# Designing a nanobody against futalosine hydrolase

The target was futalosine hydrolase from a Chitinophagaceae bacterium: MYILLAAATPLEIAPFSHLLESSGPSWQGQEVEILITGVGSLIASWSLAKAIHHRRPDFMIQAGIAGSMNPNILPPQVVIVQNERMGDLGAEDKEGFSDVFDLALTDGAAFPFTGGSLPNPLVREGADYLGLPTAQGVTVNEITTRKERIISLKNKYLVSVESMEGAAFHYAALSEHIPFLQVRAISNTVGERNKQHWKIKEAIQALNDSLITLLPQLQNI

The starting nanobody, numbered sequentially like the target, was: QVQLQESGGGLVQAGGSLRLSCAASGNIGSNVLMGWYRQAPGKEREFVASIDEAGMTLYADSVKGRFTISRDNAKNTVYLQMNSLKPEDTAVYYCAVIRYRTYDDDRSRTYWGQGTQVTVSS

A model of the two together, with the target as the first chain:
């Protein structure tokens, strides 16, 4: 199986990278190639499309850290993101935020969208998948810190996990009909400004430990 | 093409210190990890330490607290400060640059130095 493992930065997958370098040319009978997409949906979309068309993977994994808006999902927990929303593609006025689907600039029912979202067909909402809890994701270009914006995102989209690349990844994989998983380790609570509560190193370690456990299970899908 | 030149190995008594250097020449690109691996006789090569472009570091558990990796971006040089050396640290130490597939680079590549011997006597 040829697996494309996408991460926004080398740091996020460095422990797994070093394991691959120590283990030799293949890992547990699988070919894993790491793609560094860059940070944010714009760059990630381009990187993913170019990589897929150069050599189509059998399976795609996105690995990274993320913020949580759910008080029951805490650092350094690892989740599989079942669904993605584009959280800040639209217009804001005094009545609030309207996304491109509300504005009829894009059809939320047109493939690959389902009701303006990008669900993973392999992952059932509300259930664990491959031994990991699942969560609803939102993608932003500006990391959310303001309380009113957090409330707006949660009320509008019913989401719990925030990243900067998740929707780009879901869009690319769905559009290309490639099976995929988005795996996120929680580094912080969205809106938390006290850096002593940020658990970036712990999240990266938990993420990479989960990848070691997760990747062998993909042959059973 | 990336070329790596290691220096600083040698013979040292247990409890002593050494500093390894690795100078990279050529186009190393962006989004790389630079680091150190080691291989003792009859053993598999193992990860020691790495550092990214932003200065974030990773260490193997066996060296944590004793070894420090650092980087001079202007010189494309990575350093490994090895303190409190033990006989178990005896190995050939290899510098590595892990260059990932990106939108700009169509495959992952790892470049290795020639290795430098570190011997820690008891």
């Amino acid at each position: 199986m040829y697996i494309l493992l996408a991460a926004a930065t080398p740091l996020e997958i460095a422990p797994f990278s070093h394991l691959l370098e120590s283990s030799g040319p293949s890992w547990q009978g699988q070919e894993v190639e790491i793609l560094i997409t860059g940070v944010g949906s714009l760059i990630a979309s381009w990187s993913l499309a170019k990589a897929i068309h150069h050599r189509r993977p059998d399976f795609m994994i996105q690995a990274g850290i993320a913020g949580s808006m759910n008080p029951n999902i805490l650092p350094p927990q690892v989740v599989i993101v079942q669904n993605e929303r584009m959280g800040d593609l639209g217009a804001e006025d005094k009545e609030g935020f309207s996304d491109v689907f509300d504005l009829a600039l894009t059809d939320g029912a047109a493939f690959p969208f389902t009701g303006g979202s990008l669900p993973n067909p392999l992952v059932r909402e509300g259930a664990d998948y491959l031994g990991l809890p699942t969560a609803q994701g939102v993608t932003v270009n500006e990391i959310t810190t303001r309380k009113e914006r957090i409330i707006s995102l949660k009320n509008k989209y019913l989401v719990s996990v925030e990243s900067m690349e998740g929707a780009a990844f879901h869009y690319a994989a769905l559009s290309e009909h490639i099976p995929f998983l988005q795996v996120r380790a929680i580094s912080n609570t969205v809106g938390e400004r006290n850096k002593q509560h940020w658990k970036i190193k712990e999240a990266i370690q938990a993420l990479n430990d989960s990848l070691i456990t997760l990747l062998p299970q993909l042959q059973n899908i | 093409q990336v070329q790596l030149q290691e220096s600083g190995g040698g013979l040292v008594q247990a409890g002593g210190s050494l500093r390894l250097s690795c100078a990279a020449s050529g186009n190393i690109g962006s989004n790389v990890l630079m680091g150190w691996y080691r291989q003792a006789p009859g053993k598999e090569r193992e990860f020691v330490a790495s550092i990214d472009e932003a200065g974030m570091t990773l260490y193997a558990d066996s060296v944590k607290g004793r070894f420090t990796i650092s980087r001079d971006n202007a010189k494309n040089t990575v350093y490994l400060q090895m303190n409190s050396l033990k006989p178990e640290d005896t190995a050939v130490y290899y510098c590595a640059v892990i260059r990932y597939r990106t939108y700009d680079d169509d495959r992952s590549r790892t470049y290795w130095g020639q290795g430098t011997q570190v011997t820690v006597s008891s």

None of these binders was made or tested, and every structure and outcome here is a prediction.

## CDR3 and the contact with target H18

The first mutant changed T to V at position 102 and S to H at position 108, both in CDR3. T102 had grazed the target's L35 and I36, while S108 hydrogen-bonded to the backbone of target I34. The model suggested that the pair lowered affinity, so the starting design remained the incumbent. V102 packed on I36 and H108 bonded to target E21, but the I34 bond disappeared, as did one from binder R101 to the backbone of target A51. Those losses may have outweighed the gains, though neither change could be blamed alone.

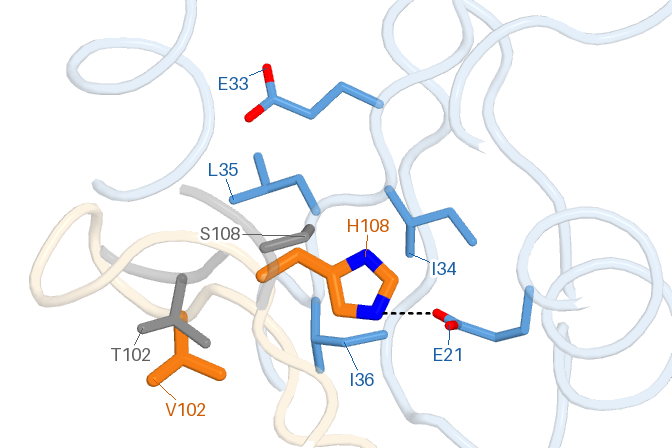
T to V at 102 and S to H at 108 near target E21 and E33 to I36, with old side chains gray, new ones orange and target residues blue. Here and below, any dashes link polar atoms that lie close in one sampled model; the text goes by what most predictions agree on, which may be fewer bonds.

Next came S to R at position 50 in CDR2, where serine both packed on and hydrogen-bonded to the target's H18. According to the prediction, this mutant bound far worse than the incumbent. No reliable bound arrangement emerged. Arginine was probably too large for a spot so close to the histidine.

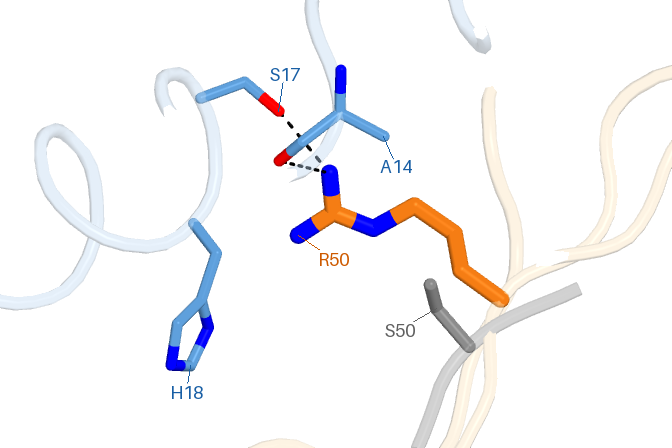
S to R at 50, with target A14, S17 and H18.

## The target's strand and the helix beside it

Another mutant changed R to S at position 101 in CDR3. The arginine made a salt bridge with target E33, packed on E33, L35, A51 and H54, and hydrogen-bonded to Y2 and the A51 backbone. Its own backbone paired with that of target I36. The predicted effect was a large reduction in binding relative to the incumbent. The model could not place this mutant with confidence, perhaps because small, polar serine offered little to cover L35.

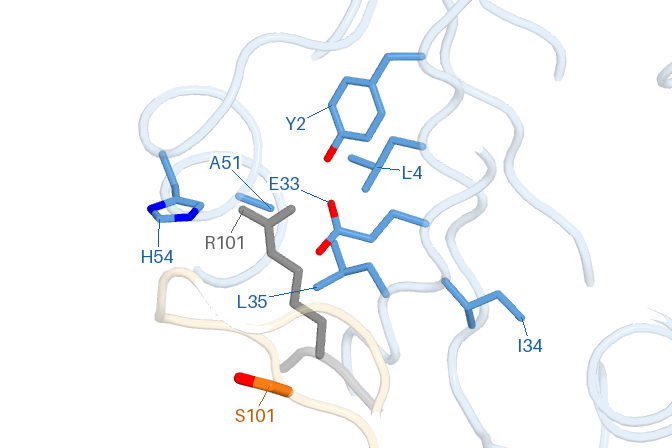
R to S at 101, with target residues including Y2, E33, L35 and H54.

The same arginine, with its salt bridge and broad reach, was then changed from R to I at position 101. Benchmarked against the incumbent, this mutant ranked higher for predicted binding and replaced it. I101 packed on target E33 and L35 and made backbone hydrogen bonds with both I34 and I36, while binder D106 gained contact with target H54. The salt bridge therefore looked dispensable. Isoleucine supplies nonpolar bulk and favors an extended backbone, which plausibly suited pairing with the target's strand.

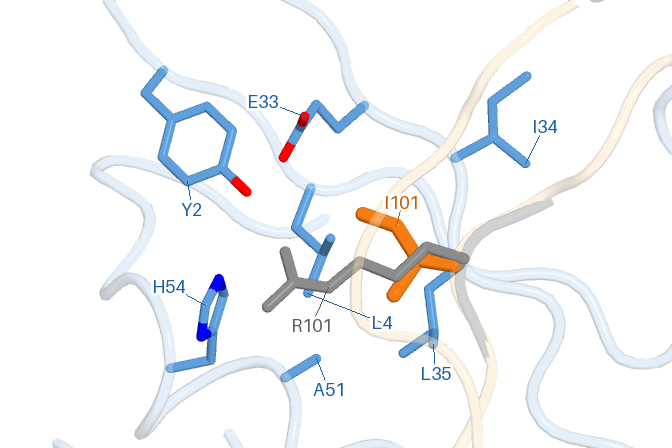
R to I at 101, with target residues including E33, I34 and L35.

In CDR3, the aspartate now resting on target H54 was changed from D to M at position 106. The computed outcome was no real change in binding, and aspartate stayed. Methionine reached target K50 and A51 as well as H54, but touching more of this helix brought no evident benefit.

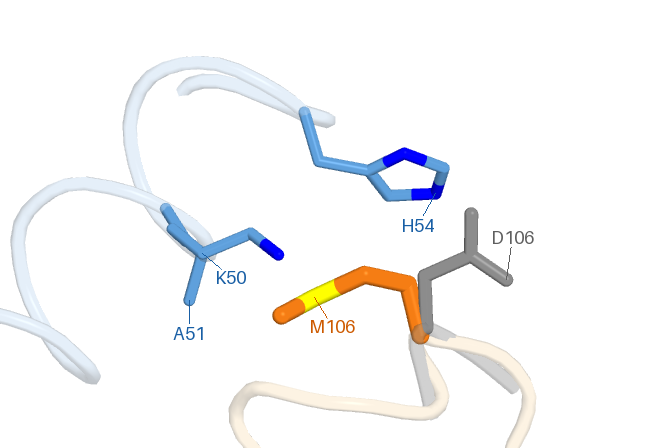
D to M at 106, with target K50, A51 and H54.

The following change was Y to A at position 103, also in CDR3. The tyrosine packed on target W46 and S47, and its backbone hydrogen-bonded to K50. The model suggested that alanine left affinity higher than before, making this the new incumbent. A103 gave up W46 but kept the S47 contact and the K50 bond. The contacts alone did not explain the gain, though dropping a bulky ring may have let the loop settle more comfortably.

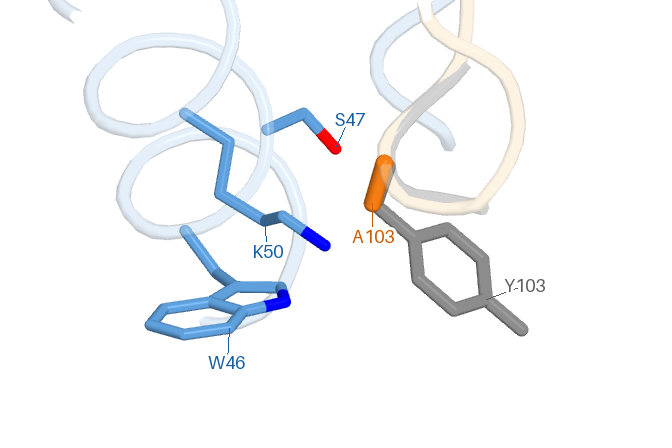
Y to A at 103, with target W46, S47 and K50.

## Around the target's P10 to H18 stretch

In CDR2, the leucine packing on target A14 and P15 was changed from L to V at position 58. According to the prediction, the mutant bound about as well as the incumbent, which kept its place. Valine only brushed A14, suggesting that leucine's full reach was not essential.

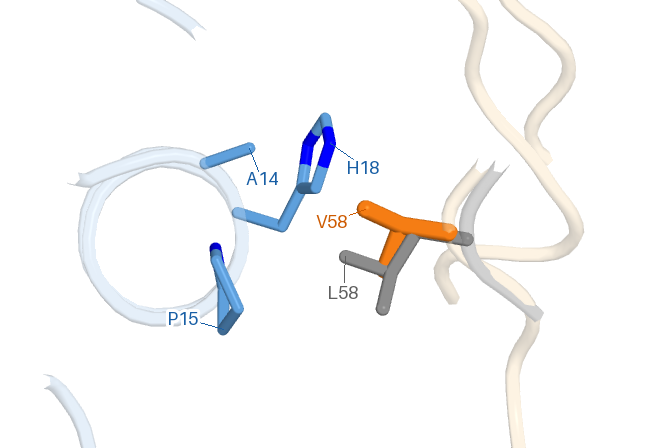
L to V at 58, with target A14, P15 and H18.

That leucine over A14 and P15 was also changed from L to G at position 58. Relative to the incumbent, the change sharply reduced predicted binding. Glycine made no lasting contact with the target. Since valine had managed with very little contact, the damage may have come from a more flexible backbone or from losing nonpolar bulk that supported neighboring residues.

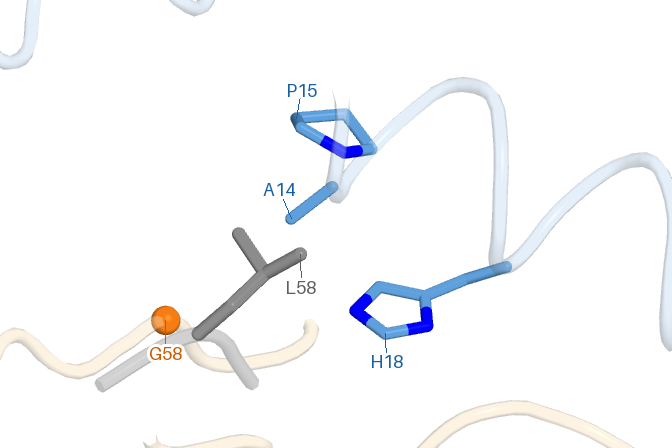
L to G at 58, with target A14, P15 and H18.

One mutant combined M to D at position 56 in CDR2 with Y to F at position 100 in CDR3. M56 packed on target L11 and K201. Y100 lay against target P10, I13, S17, I34 and I36, and hydrogen-bonded to S17. Set against the incumbent, the pair ranked higher for predicted binding, and both changes were carried forward. D56 kept only L11, while F100 lost I13 and the hydrogen bond but retained the rest. Phenylalanine may have suited this largely nonpolar patch, and aspartate may have been more comfortable in solvent, but their contributions could not be separated.

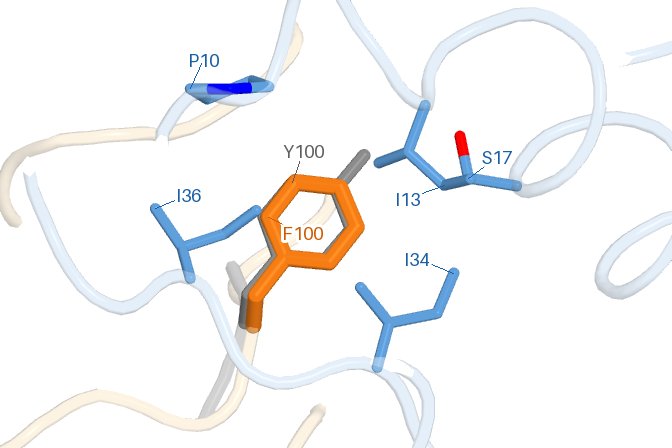
Y to F at 100, with target P10, I13, S17, I34 and I36.

Another pair changed S to H at position 50 and I to L at position 101. S50 was bonded to target H18, and I101 packed on E33 and L35 while pairing with the strand. The modelled outcome was a large loss of binding, and both changes were discarded. L101 preserved isoleucine's contacts, but H50 only skimmed target A14, S17 and H18. Binder Y37 lost its hold on target H18 and E21, and binder N31 lost P10, although S108 gained a bond to target E33. Crowding at position 50 seemed the likelier cause, echoing the arginine result, but leucine was never tried alone.

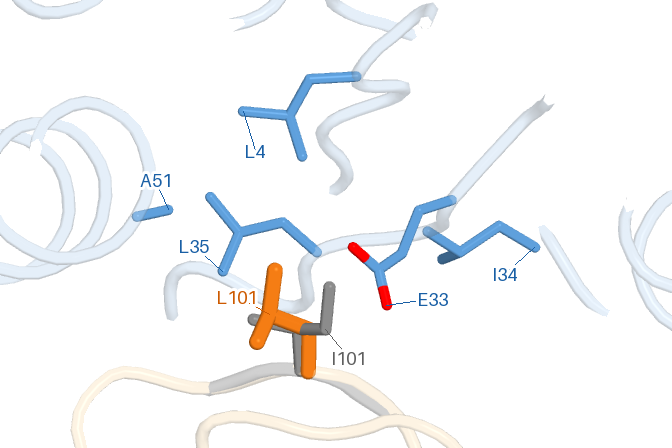
I to L at 101, with target residues including E33, I34 and L35.

## The edges of the interface

The CDR3 aspartate, which by now both packed on and hydrogen-bonded to target H54, was changed from D to P at position 106. The model suggested that affinity stayed about where it was, so the incumbent stood. Proline kept the packing without the bond. Together with methionine, this pointed to a tolerant position.

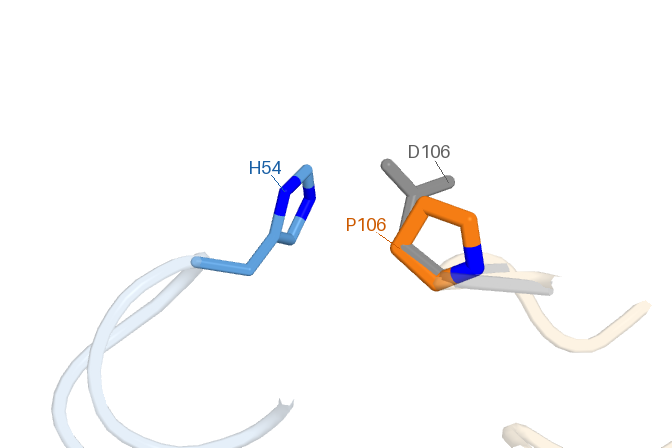
D to P at 106, with target H54.

The change G to R at position 55 replaced a CDR2 glycine that had no persistent target contact. The mutant was predicted to bind much like the incumbent and was not kept. Arginine found no steady partner either, and probably faced solvent.

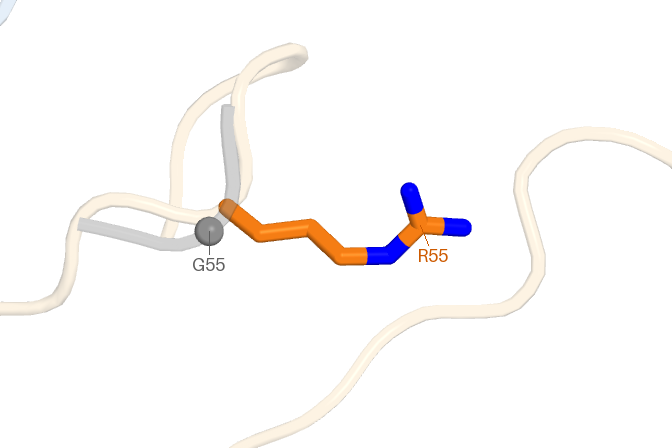
G to R at 55, with no target residue close enough to be drawn.

Nearby in CDR2, D to T at position 52 replaced an aspartate that lightly touched target L11. This improved predicted binding, and the mutant became the incumbent. Threonine made only glancing contact with P10 and L11, too little to explain the gain clearly. Removing a charge beside those nonpolar residues may have helped.

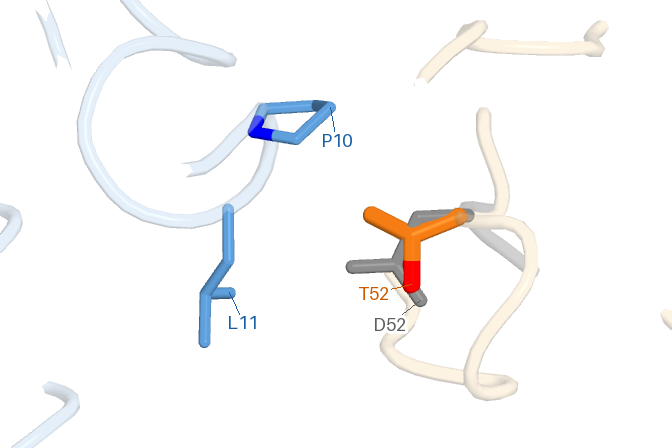
D to T at 52, with target P10 and L11.

In CDR3, T to H at position 110 replaced a threonine that packed on and hydrogen-bonded to target E21. Benchmarked against the incumbent, the mutant ranked lower for predicted binding, so threonine stayed. Histidine kept both interactions, and binder I98 gained contact with E21 while framework W112 lost it. The larger ring may have disturbed the fit around the glutamate.

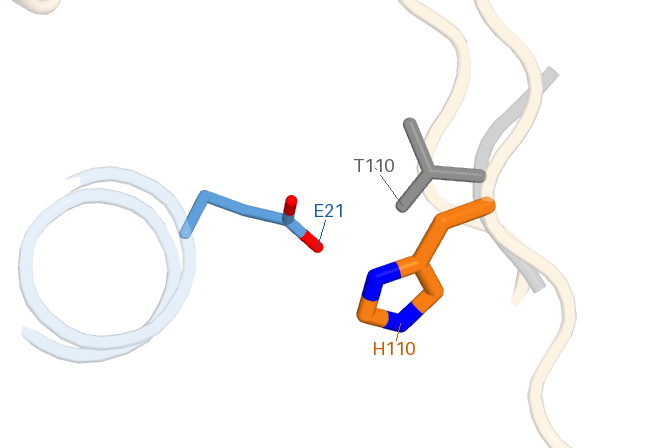
T to H at 110, with target E21.

## The whole interface

The best design carried T52, D56, F100, I101 and A103. It was predicted to bind far better than the starting nanobody, with a confidently modelled interface.

Its sequence was: QVQLQESGGGLVQAGGSLRLSCAASGNIGSNVLMGWYRQAPGKEREFVASITEAGDTLYADSVKGRFTISRDNAKNTVYLQMNSLKPEDTAVYYCAVIRFITADDDRSRTYWGQGTQVTVSS

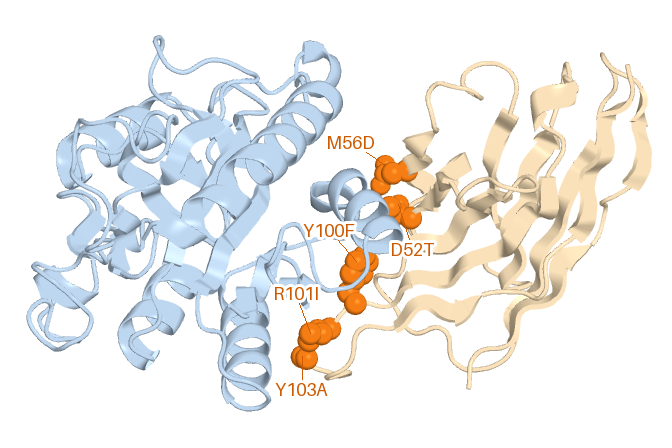
The final complex, with the target pale blue, the binder pale orange and side chains that differ from the start as orange spheres.

The predictions favored a CDR3 lying along the target's E33 to I36 strand, with an aromatic ring at binder position 100 and isoleucine at 101 for nonpolar packing and backbone pairing. Alanine was preferred to tyrosine at 103. On the target's helix, H18 was held by binder Y37, F47 and a small, hydrogen-bonding S50, and E21 by Y37, T110 and W112. Binder N31 and L33 covered target P10.

In CDR2, the predictions favored leucine or valine at 58 and threonine over aspartate at 52, while D56 was supported only alongside F100. Positions 55 and 106 tolerated the changes tried without gaining from them. The choices to avoid, by these predictions, were bulky residues at 50, serine at 101, glycine at 58, histidine at 110 and the pairing of V102 with H108.